# Fitting a nanobody to an acidic helix on a DUF3168 protein

The chemical problem here is that greasy and charged groups sit side by side. On this DUF3168 domain-containing protein from Alphaproteobacteria, a helix mixes isoleucine and valine with glutamates, next to charged loops and a short strand. A binder has to cover the hydrocarbon without leaving buried charges unpaired.

Target: MIEGVIVRLEERVPDLRGRTAAAADLAALMAANALPQAPVAAHVLPVALQGGRESSATALFIQDLEEVVGVLLTFRAVGRTGGQELARVRDIIRQVVEAVAGWGPDEVPGVFRLARGGMVRMSGGTLVYQLDFAITDQLRIRP

Starting nanobody: EVQLVESGGGVVQPGGSLRLSCVASRIDISDRSMAWYRQTPGNQRDWLATIGSKGKIYYADSVKGRFTVSRDNAKNTVYLQMNSLRPEDTALYYCRDYNFDYWGQGTLVTVSS

In silico complex, binder last:
């Protein structure tokens, strides 16, 4: 799941080529020294796994799962000199949304939808913005 | 700390083949998503191929059908088999673990007649 989103961003968002990585923990990434030095970068992280409807038969347990994957965008040098930087920020966010929403990796039947987006932090000219994408998958277990 | 060491680069004629190796230390690659990138001077690193932690393999369109990524968990090594090499494949090649934000020195591939 995480790998597929990274590959998708690498293919579809030119400003993120070579600048997309995995992260396991938002809090650790947000520690000051963990953020990348590049003008724009992305981290793909697990946000949530939610159980949905289930059914059980003698030989098979099936449950809907909703997986939420976060794309954390870090923009440096934002807000120092005016609107061109903010227009660039909005453009890259739009490109990420257009790359991921309505698309799904081959291992699941569904597609991602944008669940939420928002600024996580704005400090010292660095803007951190998170986009959450949700996708439905199925858990299949032979009890 | 964690190190990834690329090797196997060299000079080859167009149409030739090379096999690159990426030996990992201080991590076990068997449960990792590993990737190959390349970079020419003055440009960003370009993604080439990924072998996912669950075995799913991805290729960039520019190398699909010519390059093959694989891993050998016993040797803690990821490979990139490069066939039908072209002059535009000339670059410094890097491997990467997506869970860490670091880059090794790379291995140079030169394709020229």

All structures and binding effects here are computed predictions, with no laboratory measurement behind them. Numbering is sequential along each chain. Substitutions are always in the binder, and each candidate is made from, and compared with, the best design so far.

## The three CDR loops

The first candidate makes Y98R and D101T in CDR3. The starting design has no reliable pose, so neither old residue has known partners. Predicted affinity stands below that of the start. The pose remains uncertain, leaving no contacts to explain why.

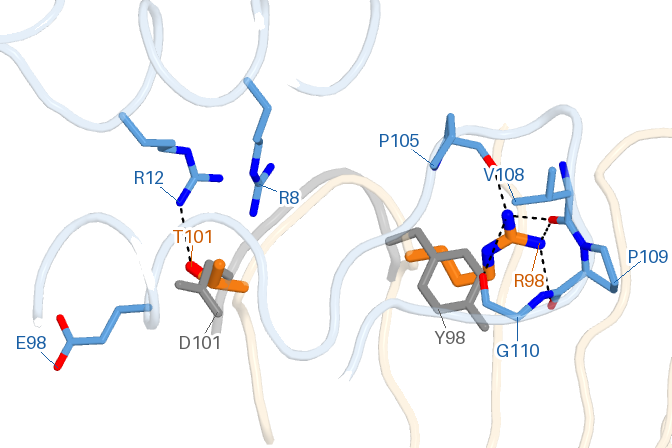
Y98R and D101T near target Arg8, Arg12 and Glu98, with the old binder laid onto the new pose (old side chains gray, new ones orange, target residues blue). Each close-up shows one of several predicted models, with close polar atoms joined by dashes; the discussion ignores those that don't recur across predictions.

Next come I29V in CDR1 and I57L in CDR2, again with no trustworthy contacts beforehand. The pair seems to leave predicted affinity higher and is carried forward. Neither new residue touches the target consistently, so any effect may be indirect, perhaps through loop shape.

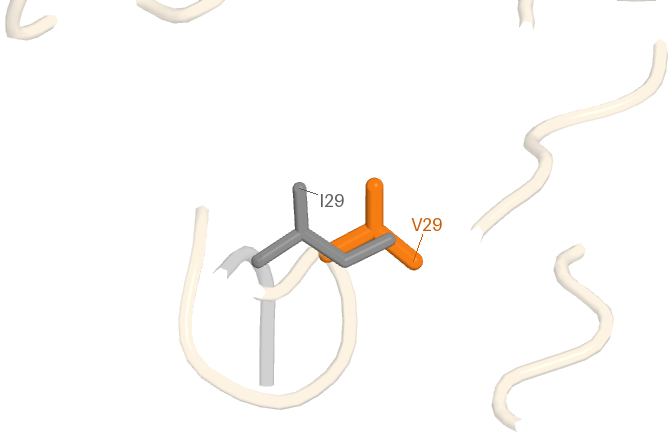
I29V, with no target residue close enough to draw.

S33M replaces a CDR1 serine that lies against target Glu3 and hydrogen-bonds to it. This one is a keeper, predicted to bind far better. Met33 gives up the hydrogen bond but packs against both Glu3 and Ile6. Binder Gln44, Arg96 and Tyr98 gain contacts with target Asp15, Gly18 and Glu10, respectively, while Tyr98 loses a backbone bond to Ala22. A longer nonpolar side chain probably reaches helix surface that serine cannot.

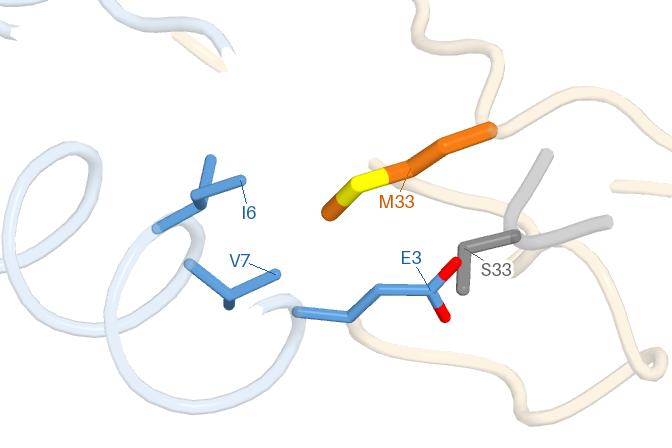
S33M beside target Glu3, Ile6 and Val7.

G52W changes a CDR2 glycine that only grazes target Glu3. It makes the modelled binding far worse and is dropped. No dependable pose remains. A rigid indole may be hard to accommodate beside that carboxylate.

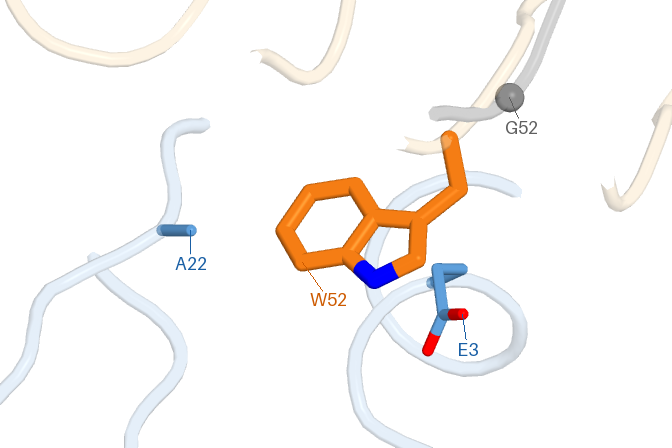
G52W with target Glu3 and Ala22.

R96Y and D101E both alter CDR3. Arg96 rests on target Gly18 and hydrogen-bonds to the Thr20 backbone, while Asp101 lies against Pro36 and bonds to the Gln37 backbone. The candidate is predicted to bind worse and is set aside. Tyr96 keeps the Thr20 bond, Glu101 moves to Ala21 and His43, and Tyr98 regains its Ala22 bond. However, binder Gln44 and Asp46 lose their links to target Asp15 and Arg17, which may outweigh those gains.

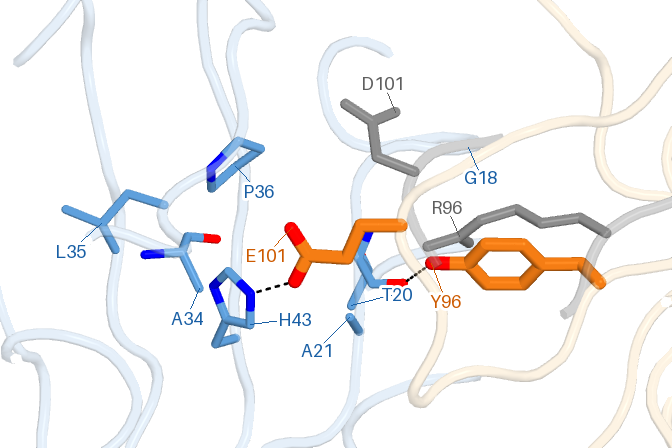
R96Y and D101E among target Gly18, Thr20, Ala21, Pro36 and His43.

## CDR2 and the helix face

T50S and Y58M change CDR2 residues that both pack against target Val7. Computed affinity falls far below that of the best design so far, and neither is kept. The pose becomes unreliable. Removing a methyl group and an aromatic ring together plausibly uncovers the valine.

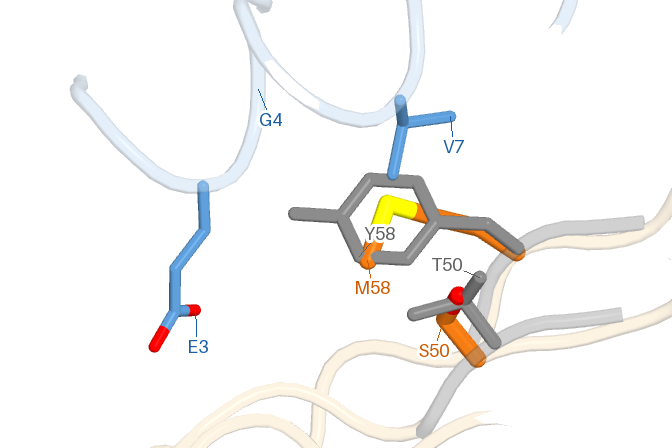
T50S and Y58M by target Glu3, Gly4 and Val7.

Y58L comes with R96S, replacing the tyrosine on target Val7 and the arginine on Gly18 and Thr20. Predicted affinity ends up much lower, so both are discarded. The model finds no convincing pose. Separate parts of the interface change at once, and either could be responsible.

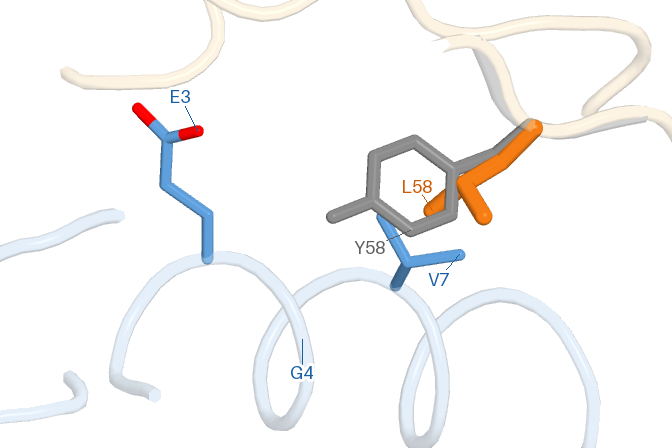
Y58L near target Glu3, Gly4 and Val7, with the variant laid onto the earlier design's pose.

T50F and N99S replace the threonine on target Val7 and a CDR3 asparagine that just brushes Ala22. This is one to drop, with far weaker binding expected. Phe50 and Ser99 keep those same partners, but the contacts of binder Gln44, Arg96 and Tyr98 with Asp15, Gly18 and Glu10 disappear. The larger ring may shift how the binder sits, though the serine could contribute.

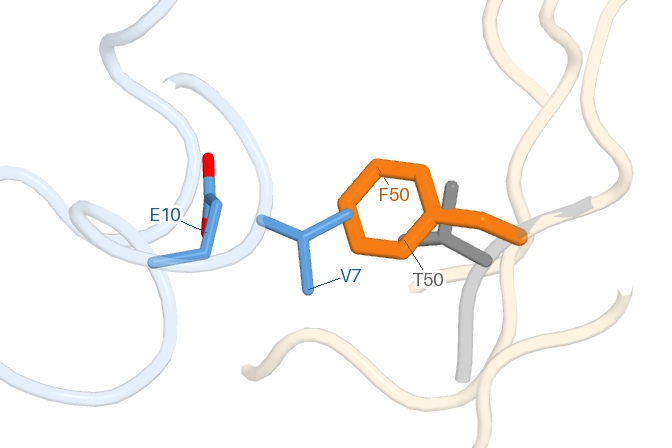
T50F with target Val7 and Glu10.

## CDR3 and the strand

Y98V and D101N replace a tyrosine packed against target Ile6 and Glu10, and the aspartate at Pro36 and Gln37. They improve predicted binding and are carried forward. Val98 only skims Ile6, Thr20 and Ala21, and Asn101 skims Gly18. Meanwhile, binder Asn99 now packs on Ala22 and hydrogen-bonds to its backbone. Less bulk or less negative charge may let the loop settle against the strand.

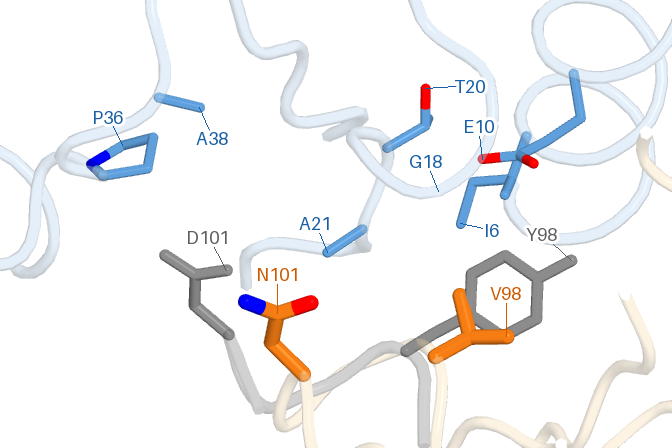
Y98V and D101N among target Ile6, Glu10, Gly18, Thr20, Ala21 and Pro36.

M33H and N99W alter the methionine on target Glu3 and Ile6 and the asparagine on Ala22. Binding is expected to be far worse, and the pair is rejected. No reliable pose survives. Histidine is probably a poorer partner for isoleucine, and tryptophan may crowd the strand, but the effects cannot be separated.

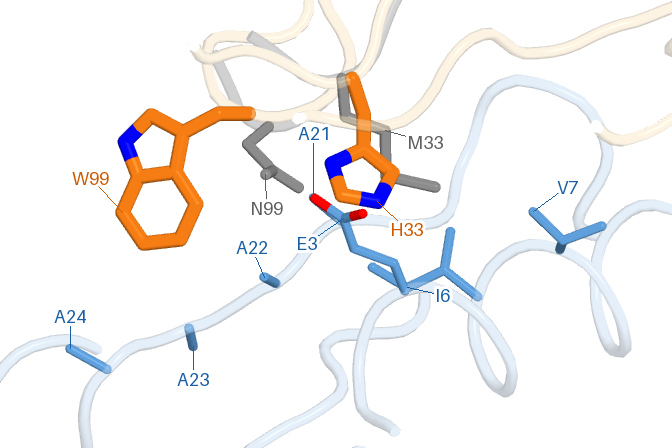
M33H and N99W near target Glu3, Ile6 and Ala22, with the variant laid onto the earlier design's pose.

## The helix and the neighbouring acidic loop

T50R and Y58L replace the threonine on target Val7 and the tyrosine that now covers Gly4 and Val7. Predicted affinity stands far below that of the best design so far, which stays. Again the pose is uncertain. A charge beside valine and the loss of a flat ring over glycine could both hurt.

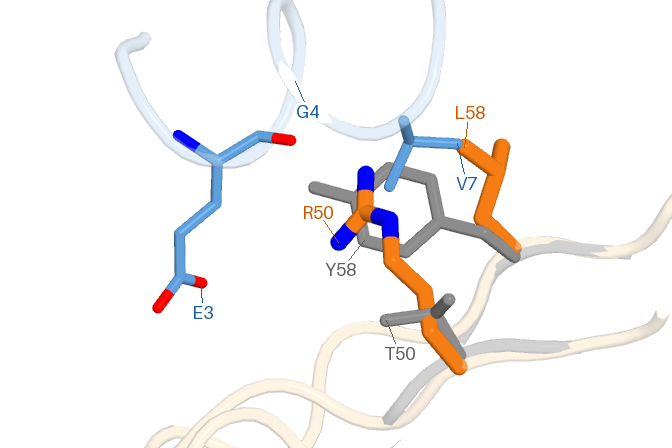
T50R and Y58L near target Glu3, Gly4 and Val7, with the variant laid onto the earlier design's pose.

M33S and T50M change the residue on target Glu3 and Ile6 and the one on Val7. They appear to leave modelled affinity much lower and are not kept. Ser33 recovers its Glu3 hydrogen bond but loses Ile6, and Met50 lies against Glu3 instead of Val7. Binder Tyr58 and Val98 gain some packing, while Gln44 loses its Asp15 bond and Arg96 leaves Gly18. This fits the earlier preference for Met33, although Met50 may share the blame.

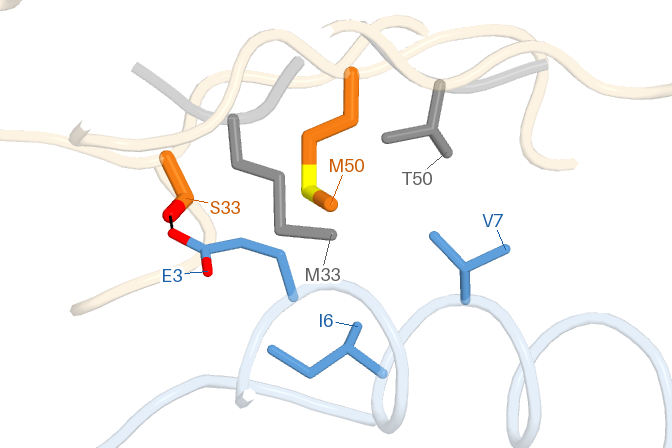
M33S and T50M by target Glu3, Ile6 and Val7.

G52R and K56R replace the glycine near target Glu3 and a CDR2 lysine that forms salt bridges with Asp106 and Glu107. The prediction is no real gain or loss, so the best design so far stays. Arg52 packs on Glu3 and Val7 and pairs with Glu3 and Glu107, while Arg56 retains Asp106. Binder Met33 picks up Val7, but Trp47 and Thr50 lose it, and Gln44 switches partners. The gains and losses may cancel. Position 52 can apparently take a long side chain that is flexible and positive.

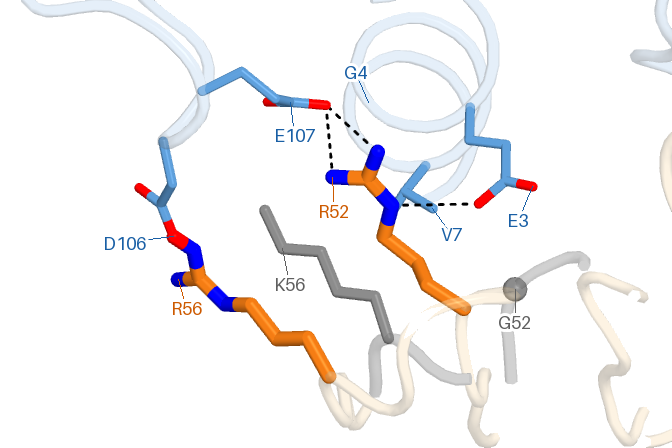
G52R and K56R with target Glu3, Val7, Asp106 and Glu107.

## The helix and strand together

G52D and V98I change the glycine beside target Glu3 and the valine lightly touching Ile6, Thr20 and Ala21. They make predicted binding far worse and are dropped. There is no dependable pose. Repulsion between Asp52 and Glu3 is a reasonable suspect, though crowding by Ile98 is possible too.

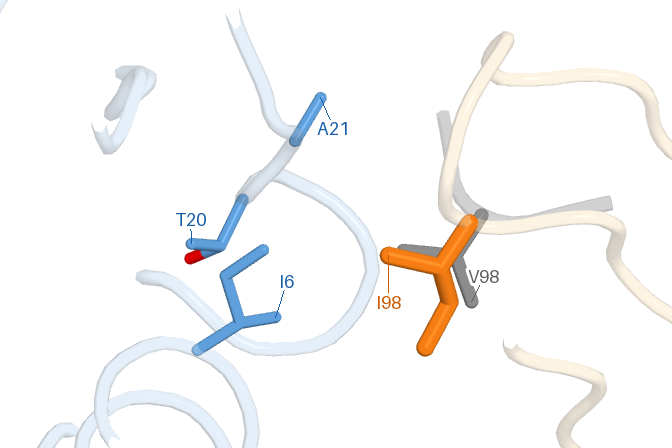
V98I beside target Ile6, Thr20 and Ala21.

N99M and N101L replace the asparagines bonded to target Ala22 and grazing Gly18. This candidate is expected to bind much worse and is discarded. Met99 still packs on Ala22 but loses the backbone hydrogen bond. Leu101 reaches Arg19, Ala21 and Pro36, and binder Val98 presses on Ile6. The extra packing may not pay for leaving a backbone group without its partner.

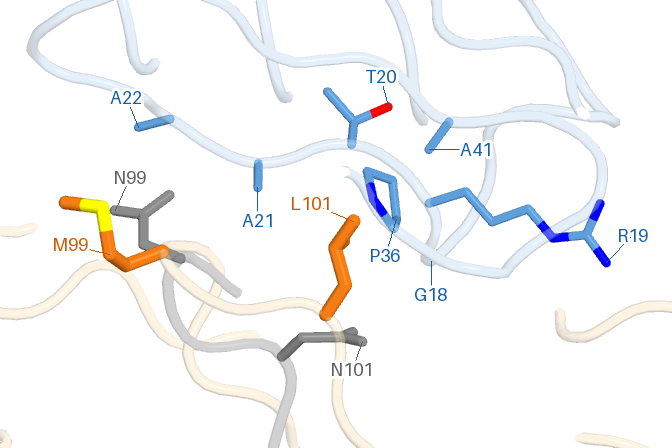
N99M and N101L among target Gly18, Arg19, Ala21, Ala22 and Pro36.

## What this target wants

The best design overall carries I29V, S33M, I57L, Y98V and D101N. It has a confidently modelled interface and is predicted to bind far better than the start.

Final nanobody: EVQLVESGGGVVQPGGSLRLSCVASRIDVSDRMMAWYRQTPGNQRDWLATIGSKGKLYYADSVKGRFTVSRDNAKNTVYLQMNSLRPEDTALYYCRDVNFNYWGQGTLVTVSS

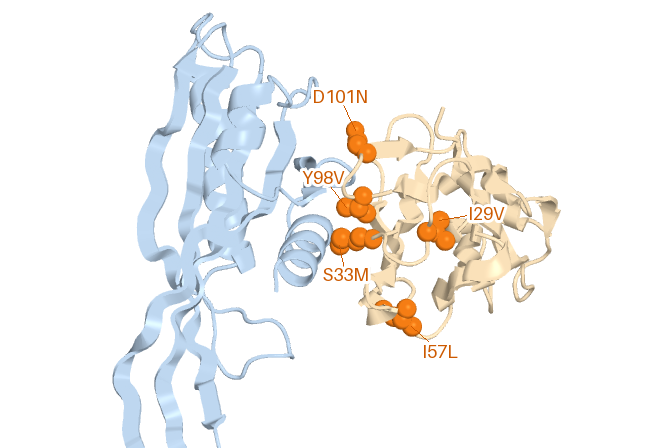
The final complex, with the target pale blue, the binder pale orange and side chains that differ from the start as orange spheres.

The predictions favor close nonpolar cover on the helix. Binder Met33 over target Glu3 and Ile6 is the only gain traced to a single substitution. Thr50, Tyr58 and framework Trp47 surround target Val7. Every candidate altering 50 or 58 fares far worse in the models, though always with another change present.

Around that patch, the predictions favor matched polar groups. Binder Arg96 pairs with target Glu10 and bonds to the Gly18 and Thr20 backbone, Lys56 pairs with Asp106 and Glu107, Ser53 bonds to Glu3, and Asn99 bonds to the Ala22 backbone. The framework helps too, with Tyr37 on target Glu10, Gln44 on Asp15, Asp46 on Arg17 and Trp103 on Gly18. Binder Asp61 remains near the like-charged target Glu11, a possible weakness that is untested.

The models also favor a small Val98 together with a neutral Asn101. They argue against tryptophan at 52, probably against an acid there as well, and against trading the polar contacts of Arg96 or Asn99 for bulk or grease.